Q: The target is a bacterial DNA-binding protein of the MmcQ/YjbR family, and the binder is a nanobody, each numbered sequentially along its chain.

Target: MAIKRRNYDRGAKTIQPSDHLHTVRNLALSLPAVEEGTSYGTPAFRIKGKLLARLLEDGVTLVLRMDYETRDFLMQFDPDVYYITDHYRNAPYVLVRLSAVDPKELLEHLERAWRSCAPKKLLDGYSPSWSFESES

Starting nanobody: QVQLVESGGGVVQPGRSLRLSCAASGFTESFYFMGWYRQAPGKQRELVASIRSVGGTTNYADSVKGRFTISRDNSKNTMYLQMNSLKPEDTAVYYCAKLVLLGYSAYIYWGQGTQVTVSS

Structure prediction before any mutation:
Amino acid sequence: MAIKRRNYDRGAKTIQPSDHLHTVRNLALSLPAVEEGTSYGTPAFRIKGKLLARLLEDGVTLVLRMDYETRDFLMQFDPDVYYITDHYRNAPYVLVRLSAVDPKELLEHLERAWRSCAPKKLLDGYSPSWSFESES
Amino acid sequence: QVQLVESGGGVVQPGRSLRLSCAASGFTESFYFMGWYRQAPGKQRELVASIRSVGGTTNYADSVKGRFTISRDNSKNTMYLQMNSLKPEDTAVYYCAKLVLLGYSAYIYWGQGTQVTVSS
């Protein structure tokens, strides 16, 4: 059964609907007015033309909009998840290893990126999932 | 009133152990990281160990791996640093830090520090 699909390992660049793309897509498109498109040939997510996030060609790394101070702190505290290359040194983005990031944490970062770019009208109507709940 | 209060520092001989505690109060539960930094005289403050709120993943500076262990007790809002096999180069003021991710920004909070002195 899945064994007959084993040959997919050998022939095709298999299985490209990675769980990572589905996760990122579901989280990003849950934010108001976010649209999916492409950037450099890979999936990208924007609000009003501003890039929030895009996948790298490897399908397992997300380029995510983030201010320099937050990025630098996350890279220090959690380098297994967050990093940059020289290309991003002077651009407000961080690279996220999708196999290592918790989806709830990723949603928080996407919401933060969204808030940095979204029109005020959308901000006034939005209630972030994390801000209401703590469980107590 | 957001507060981090460190305790457990002191003077010990090389090879001995200390356990630092950091009690956090005034925080609303959120995604965050906690960590221990240290600063020796004339040196920059450096991250020693960190722990994330979800999953409990830990990270350590190379100089303390295998000797120090960071942990949390969420029911007490307290973080610990178990420091074994202490060396004179571990002498520093140790600071508790908490990164809280709120809204557009990350906020880092610091305790006042607790002195650890390892001397023969």
């Amino acid at each position: 059964m899945a064994i007959k699909r084993r040959n997919y390992d050998r022939g095709a660049k298999t299985i490209q609907p990675s769980d990572h793309l589905h996760t990122v897509r579901n989280l990003a498109l849950s934010l108001p007015a976010v649209e999916e498109g492409t950037s450099y040939g890979t999936p990208a997510f924007r609000i009003k033309g501003k890039l929030l996030a895009r996948l790298l060609e490897d399908g397992v790394t997300l380029v995510l909009r983030m201010d320099y101070e937050t990025r630098d702190f996350l890279m220090q505290f959690d380098p297994d998840v967050y990093y940059i290359t020289d290309h991003y040194r002077n651009a407000p983005y961080v690279l996220v290893r999708l196999s290592a990031v918790d989806p709830k944490e990723l949603l928080e970062h996407l919401e933060r990126a969204w808030r940095s770019c979204a029109p005020k009208k959308l901000l006034d109507g939005y209630s972030p999932s994390w801000s209401f709940e703590s469980e107590s | 009133q957001v507060q981090l209060v460190e305790s457990g520092g002191g003077v010990v001989q090389p090879g001995r152990s200390l356990r630092l505690s950091c009690a956090a109060s005034g925080f609303t539960e959120s995604f965050y990281f906690m960590g221990w930094y240290r600063q020796a005289p004339g040196k920059q403050r450096e991250l020693v160990a960190s722990i994330r709120s979800v999953g409990g993943t830990t990270n350590y500076a190379d100089s303390v791996k295998g000797r120090f262990t960071i942990s949390r007790d969420n029911s007490k809002n307290t973080m610990y640093l178990q420091m074994n096999s202490l060396k004179p180069e571990d002498t520093a003021v140790y600071y508790c830090a908490k990164l809280v991710l709120l809204g557009y920004s990350a906020y880092i909070y610091w305790g006042q520090g607790t002195q650890v002195t390892v001397s023969s």

What is the site like?

A: It is largely helical, with a hydrophobic patch of target F73, L74 and F77 and polar residues including T70, Q76, D78, R112 and R115. The nanobody meets it with its CDR loops and part of its framework. All structures and binding outcomes here are computed, and none has been checked by experiment.

Q: Does the S30K mutant bind more tightly or more loosely than the starting nanobody?

A: More loosely, by prediction. S30 in CDR1 only grazes target W130, and with lysine there the complex cannot be modelled with confidence. So faint a contact does not explain the loss. The start remains the running best.

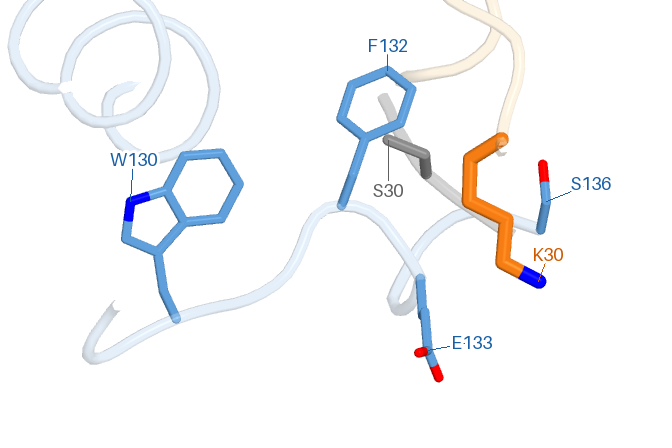
S30K near target W130, F132, E133 and S136, with the old side chain gray, the new one orange and target residues blue. In every panel, a dashed line is a polar contact in that particular model; the description keeps to bonds found in a majority of the models.

Q: If we swap in R52A, does the binder hold on any differently?

A: Not really; predicted binding is about the same. R52 in CDR2 forms salt bridges with target D78 and E105, whereas alanine just brushes E105. The pose shifts and binder F31 settles against E105, which may make up for the lost bridges. The change is not kept.

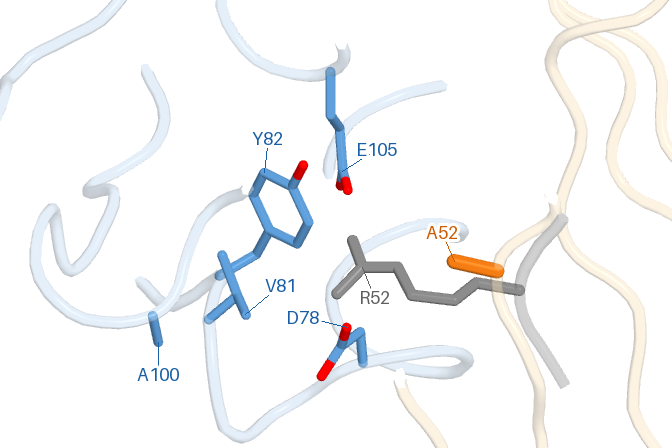
R52A with target D78, V81, Y82, A100 and E105.

Q: Does L101T make this a weaker binder?

A: Yes, it is predicted to be weaker. L101 in CDR3 lightly touches target H109, R112 and W130, and the threonine mutant has no reliable pose. A shorter, more polar side chain may support the loop less well, though the contacts do not establish that. Leucine stays.

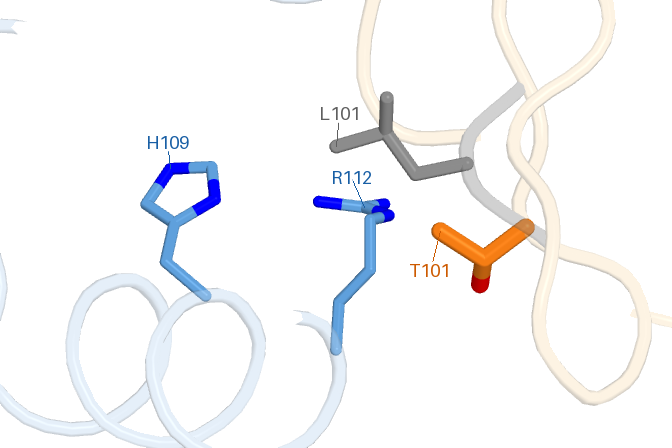
L101T beside target H109 and R112.

Q: Is G103P better, worse or the same as the running best?

A: Better, in the predictions. The backbone of G103 in CDR3 hydrogen-bonds to target R112. Proline instead rests against target R115, W130 and F132, while binder L102 takes over the backbone bond to R112 and also meets F132. Binder F31 gains contact with target E105. The proline ring plausibly adds nonpolar surface while restraining the loop in a useful shape. G103P is carried forward.

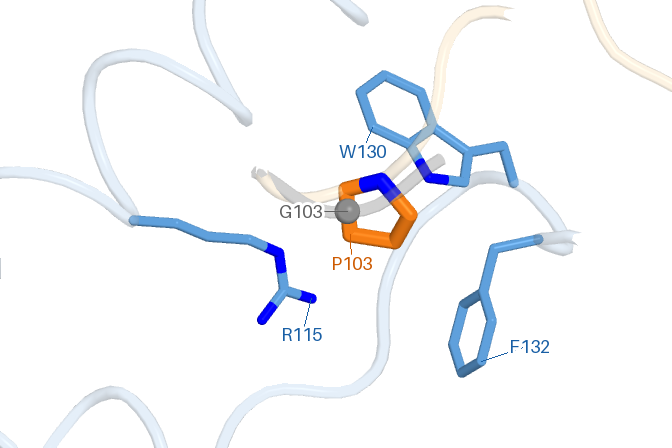
G103P with target R115, W130 and F132.

Q: Is A106F likely to gain or lose affinity?

A: It is expected to lose affinity. A106 in CDR3 sits against target T70 and hydrogen-bonds to it through the backbone. Phenylalanine reaches target E69, T70 and F73, but that bond disappears, as does the contact of binder P103 with target F132. The ring may hold the loop too far out, so alanine stays.

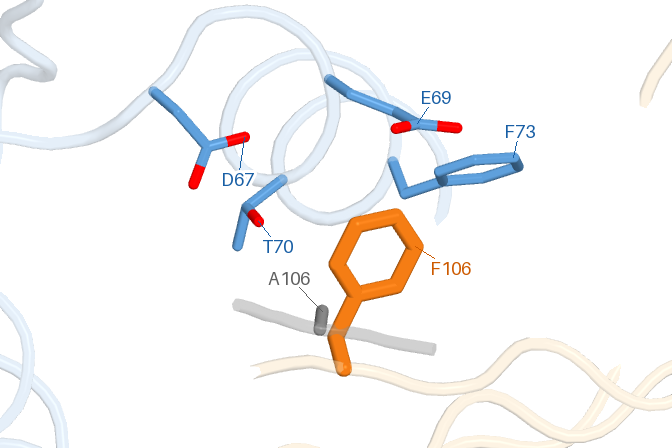
A106F with target D67, E69, T70 and F73.

Q: Does F33G bind more tightly or more loosely than the running best?

A: Neither; it is predicted to bind about as well. F33 in CDR1 lies against target L74, F77 and D78, while glycine scarcely reaches F77. The pose shifts, letting binder Y32 cover L74 and F77 and hydrogen-bond to D78. However, binder L47 and I108 lose target F77, and binder F31 loses target E105. Gains and losses seem to cancel, and the change is not kept.

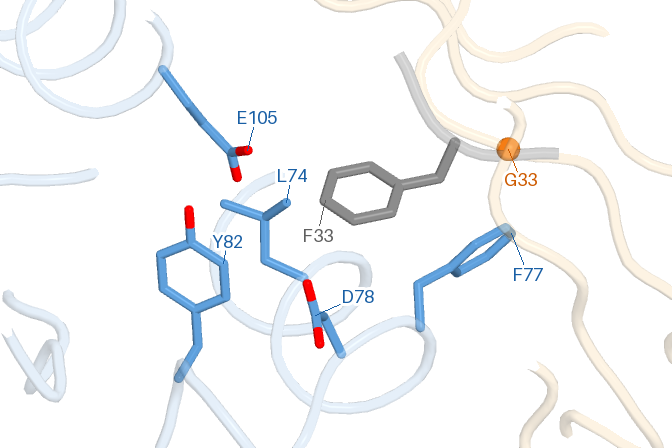
F33G with target L74, F77, D78, Y82 and E105.

Q: With V54L swapped in, is the hold on the target any different?

A: Not really; the computed result is much as before. Valine and leucine at this CDR2 position both just skim target D102, and extra hydrocarbon probably has little to offer a carboxylate at the rim. V54 stays.

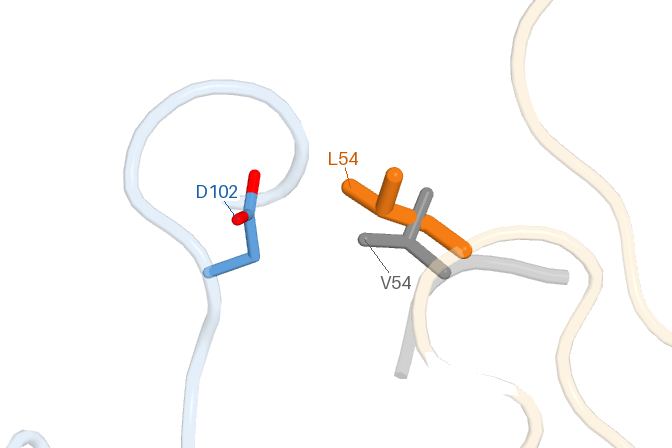
V54L beside target D102.

Q: Does L102P weaken binding?

A: Yes, it is predicted to be far weaker. L102 in CDR3 leans on target F132 and makes the backbone hydrogen bond to target R112. With proline, no dependable pose emerges. Proline restricts backbone angles and lacks an amide hydrogen, so it may distort the stretch that meets R112. Leucine is retained.

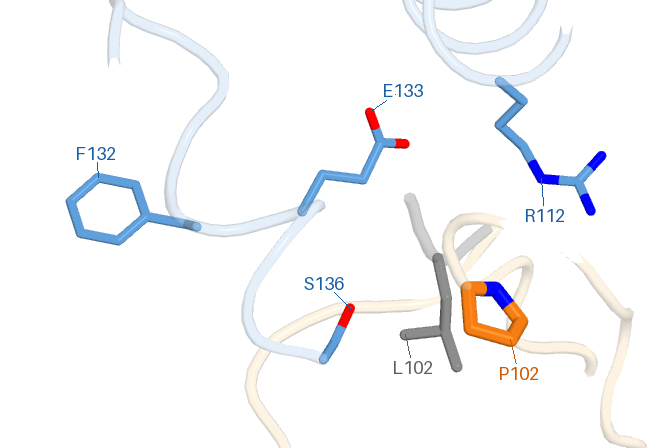
L102P with target R112, F132, E133 and S136.

Q: How does S105G compare with the running best: better, worse or the same?

A: Better, as modelled. Serine and glycine at this CDR3 position make the same faint contacts with target D67, T70 and R112, while binder F27 gains contact with target E133. The local contacts do not explain the improvement, although glycine might let the loop turn with less strain. S105G joins G103P in the running best.

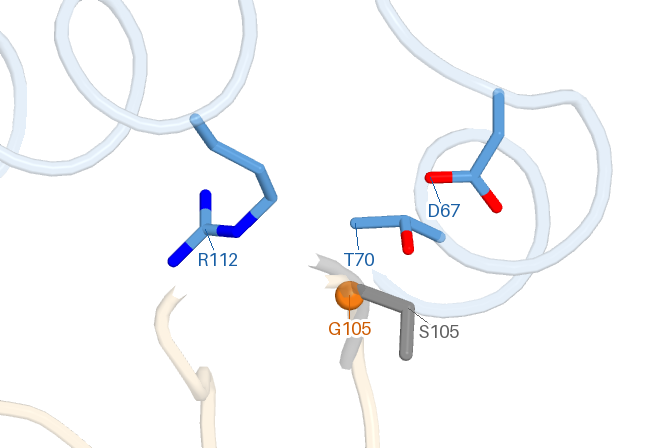
S105G with target D67, T70 and R112.

Q: Should we expect P103Y to gain or lose affinity?

A: A loss is predicted. Tyrosine keeps proline's contacts with target R115 and F132 but gives up W130. Binder A106 gains target F73, yet binder Y104 loses R115 and binder F27 loses target E133. This suggests that proline's compact shape and backbone restraint matter more here than a large ring. P103 stays.

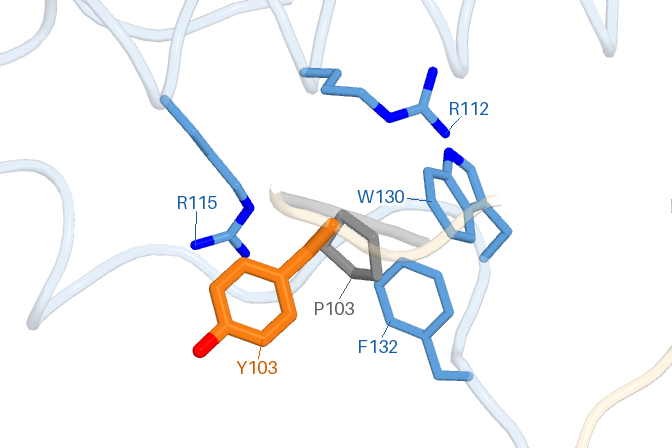
P103Y with target R112, R115, W130 and F132.

Q: Is binding tighter or looser with I108Y?

A: Far looser, the predictions say. I108 in CDR3 nestles against target F73 and F77, in the hydrophobic patch, and the tyrosine mutant cannot be placed with confidence. A longer, rigid side chain with a polar tip probably fits poorly in that space. Isoleucine is retained.

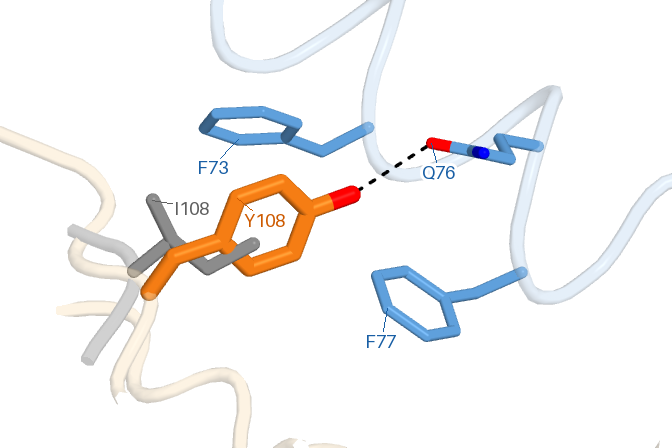
I108Y with target F73, Q76 and F77.

Q: If we put in S30N, does the binder hold on differently?

A: Yes, its predicted hold weakens. S30 now lies at the edge of contact with target E108, W130 and S131. Asparagine keeps only the faint contacts with W130 and S131, and binder F33 loses target L74. Since lysine also fares worse, a small residue may suit this part of CDR1. Serine stays.

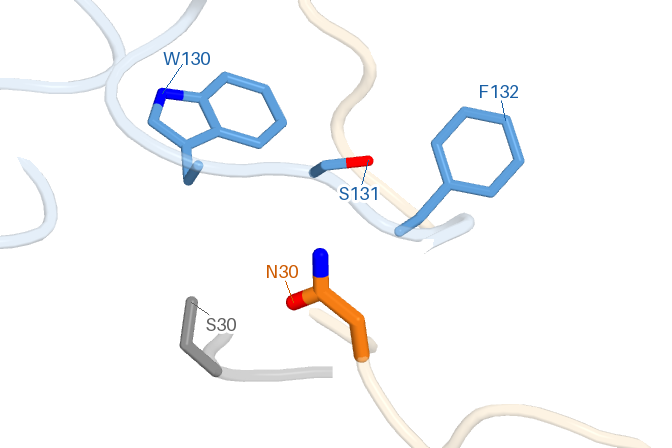
S30N with target W130, S131 and F132, the old binder overlaid on the new pose.

Q: Does F33A make the nanobody a weaker binder?

A: No, it is predicted to be stronger. Alanine gives up phenylalanine's contacts with target L74 and D78 but still sits against F77. The pose shifts, and binder Y32 meets L74 and hydrogen-bonds to D78, while binder F27 and F31 lose target E133 and E105, respectively. Glycine also admits Y32, but with alanine, binder L47 and I108 stay on F77. A methyl group may thus make room while preserving the packing, though the glycine mutant also differs in lacking S105G. F33A is carried forward.

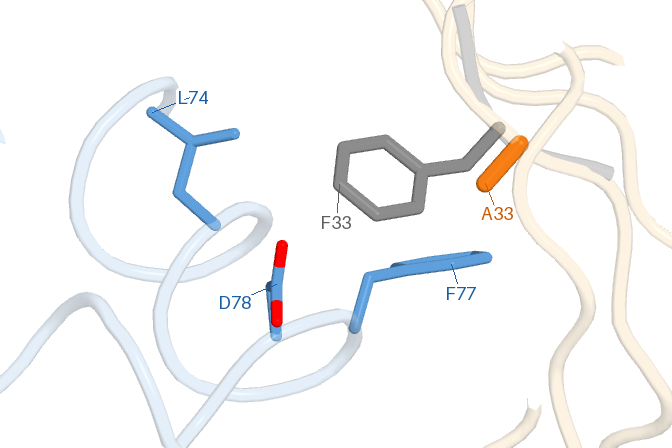
F33A with target L74, F77 and D78.

Q: Is F27S better, worse or the same for binding?

A: About the same, by prediction. In the running best, F27 in CDR1 merely grazes target S136, and serine makes no lasting contact. Binder L102 picks up target F132 without evident benefit. Position 27 appears peripheral in this pose, and the change is not kept.

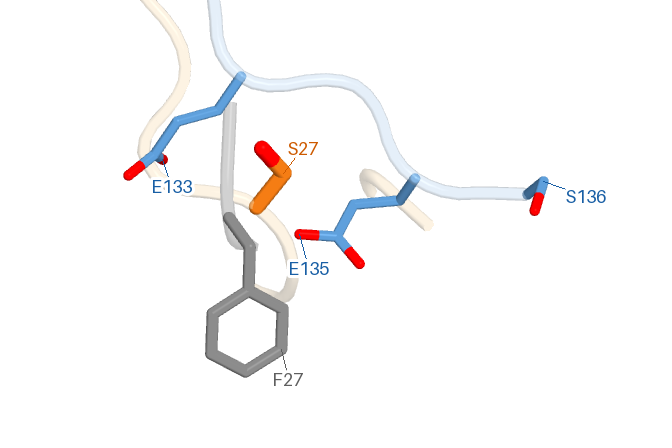
F27S with target E133, E135 and S136.

Q: Is R52K likely to raise or lower affinity?

A: Likely neither; computed affinity holds. Lysine keeps arginine's salt bridges with target D78 and E105 and also presses against D78, while binder Y32 gains a hydrogen bond and packing with E105. With alanine tolerated too, these charge pairs seem to give little net benefit, perhaps because pairing means shedding water. R52 stays.

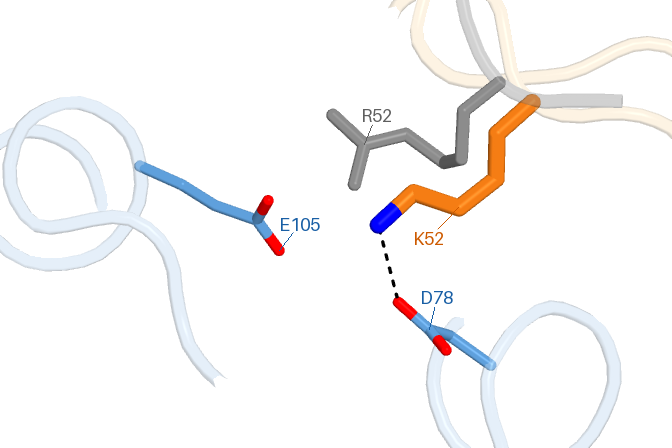
R52K with target D78 and E105.

Q: Does S50W bind more tightly or more loosely than the running best?

A: More loosely, as modelled. S50 in CDR2 rests against target F77. Tryptophan keeps that contact and hydrogen-bonds to the F77 backbone, and binder T28 gains a hydrogen bond to target E133. But binder I108 loses F77, suggesting that the bulky ring disturbs packing worth more than the new bonds. Serine is retained.

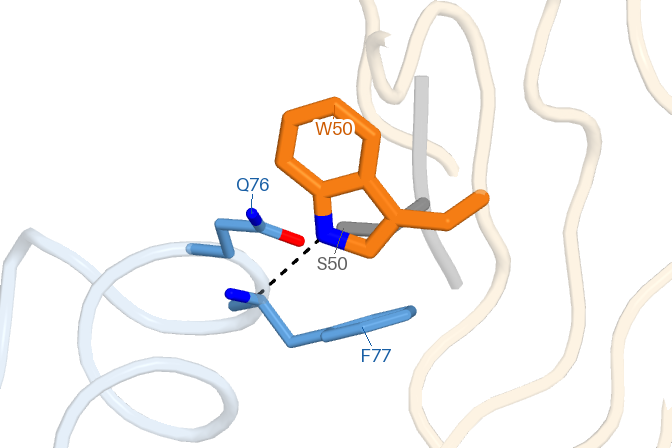
S50W with target Q76 and F77.

Q: Which design is best overall?

A: F33A/G103P/S105G, which is predicted to bind far better than the start and has a confidently modelled interface.

Its sequence is: QVQLVESGGGVVQPGRSLRLSCAASGFTESFYAMGWYRQAPGKQRELVASIRSVGGTTNYADSVKGRFTISRDNSKNTMYLQMNSLKPEDTAVYYCAKLVLLPYGAYIYWGQGTQVTVSS

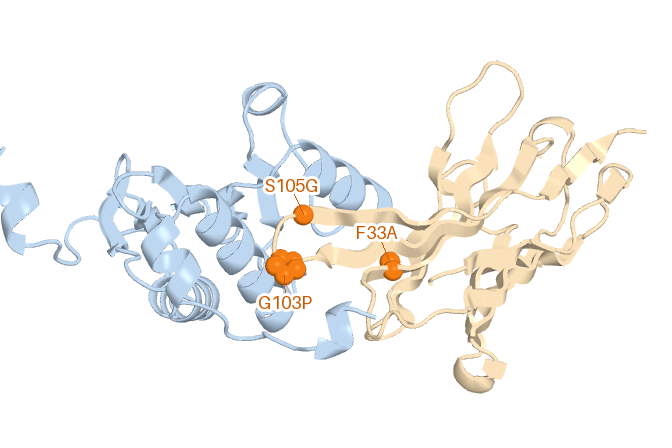
The final complex, with the target pale blue, the binder pale orange and the side chains of F33A/G103P/S105G as orange spheres.

Q: What does this target want from a binder?

A: The predictions favor closely fitted cover for its hydrophobic patch. Binder L99 and I108 lie on target F73 and F77, binder A33, Y37, L47 and S50 surround F77, and binder Y32 and L101 cover target L74. Hydrogen bonds border this core, from binder Y32 to target D78 and from binder Y37 to target Q76.

In CDR3, they favor a loop whose backbone can reach the target, with binder L102 bonding to target R112 and binder A106 to target T70, while binder P103 and Y104 rest on target R115. Proline is preferred at binder position 103, glycine at 105 and alanine at 33. Positions 27, 52 and 54 are indifferent to the changes tried.

They disfavor large aromatics at binder positions 50, 103, 106 and especially 108, proline at 102, threonine at 101, and lysine or asparagine at 30. Added contacts alone do not ensure better predicted binding, and a small side chain that lets its neighbors settle can serve better than a large one.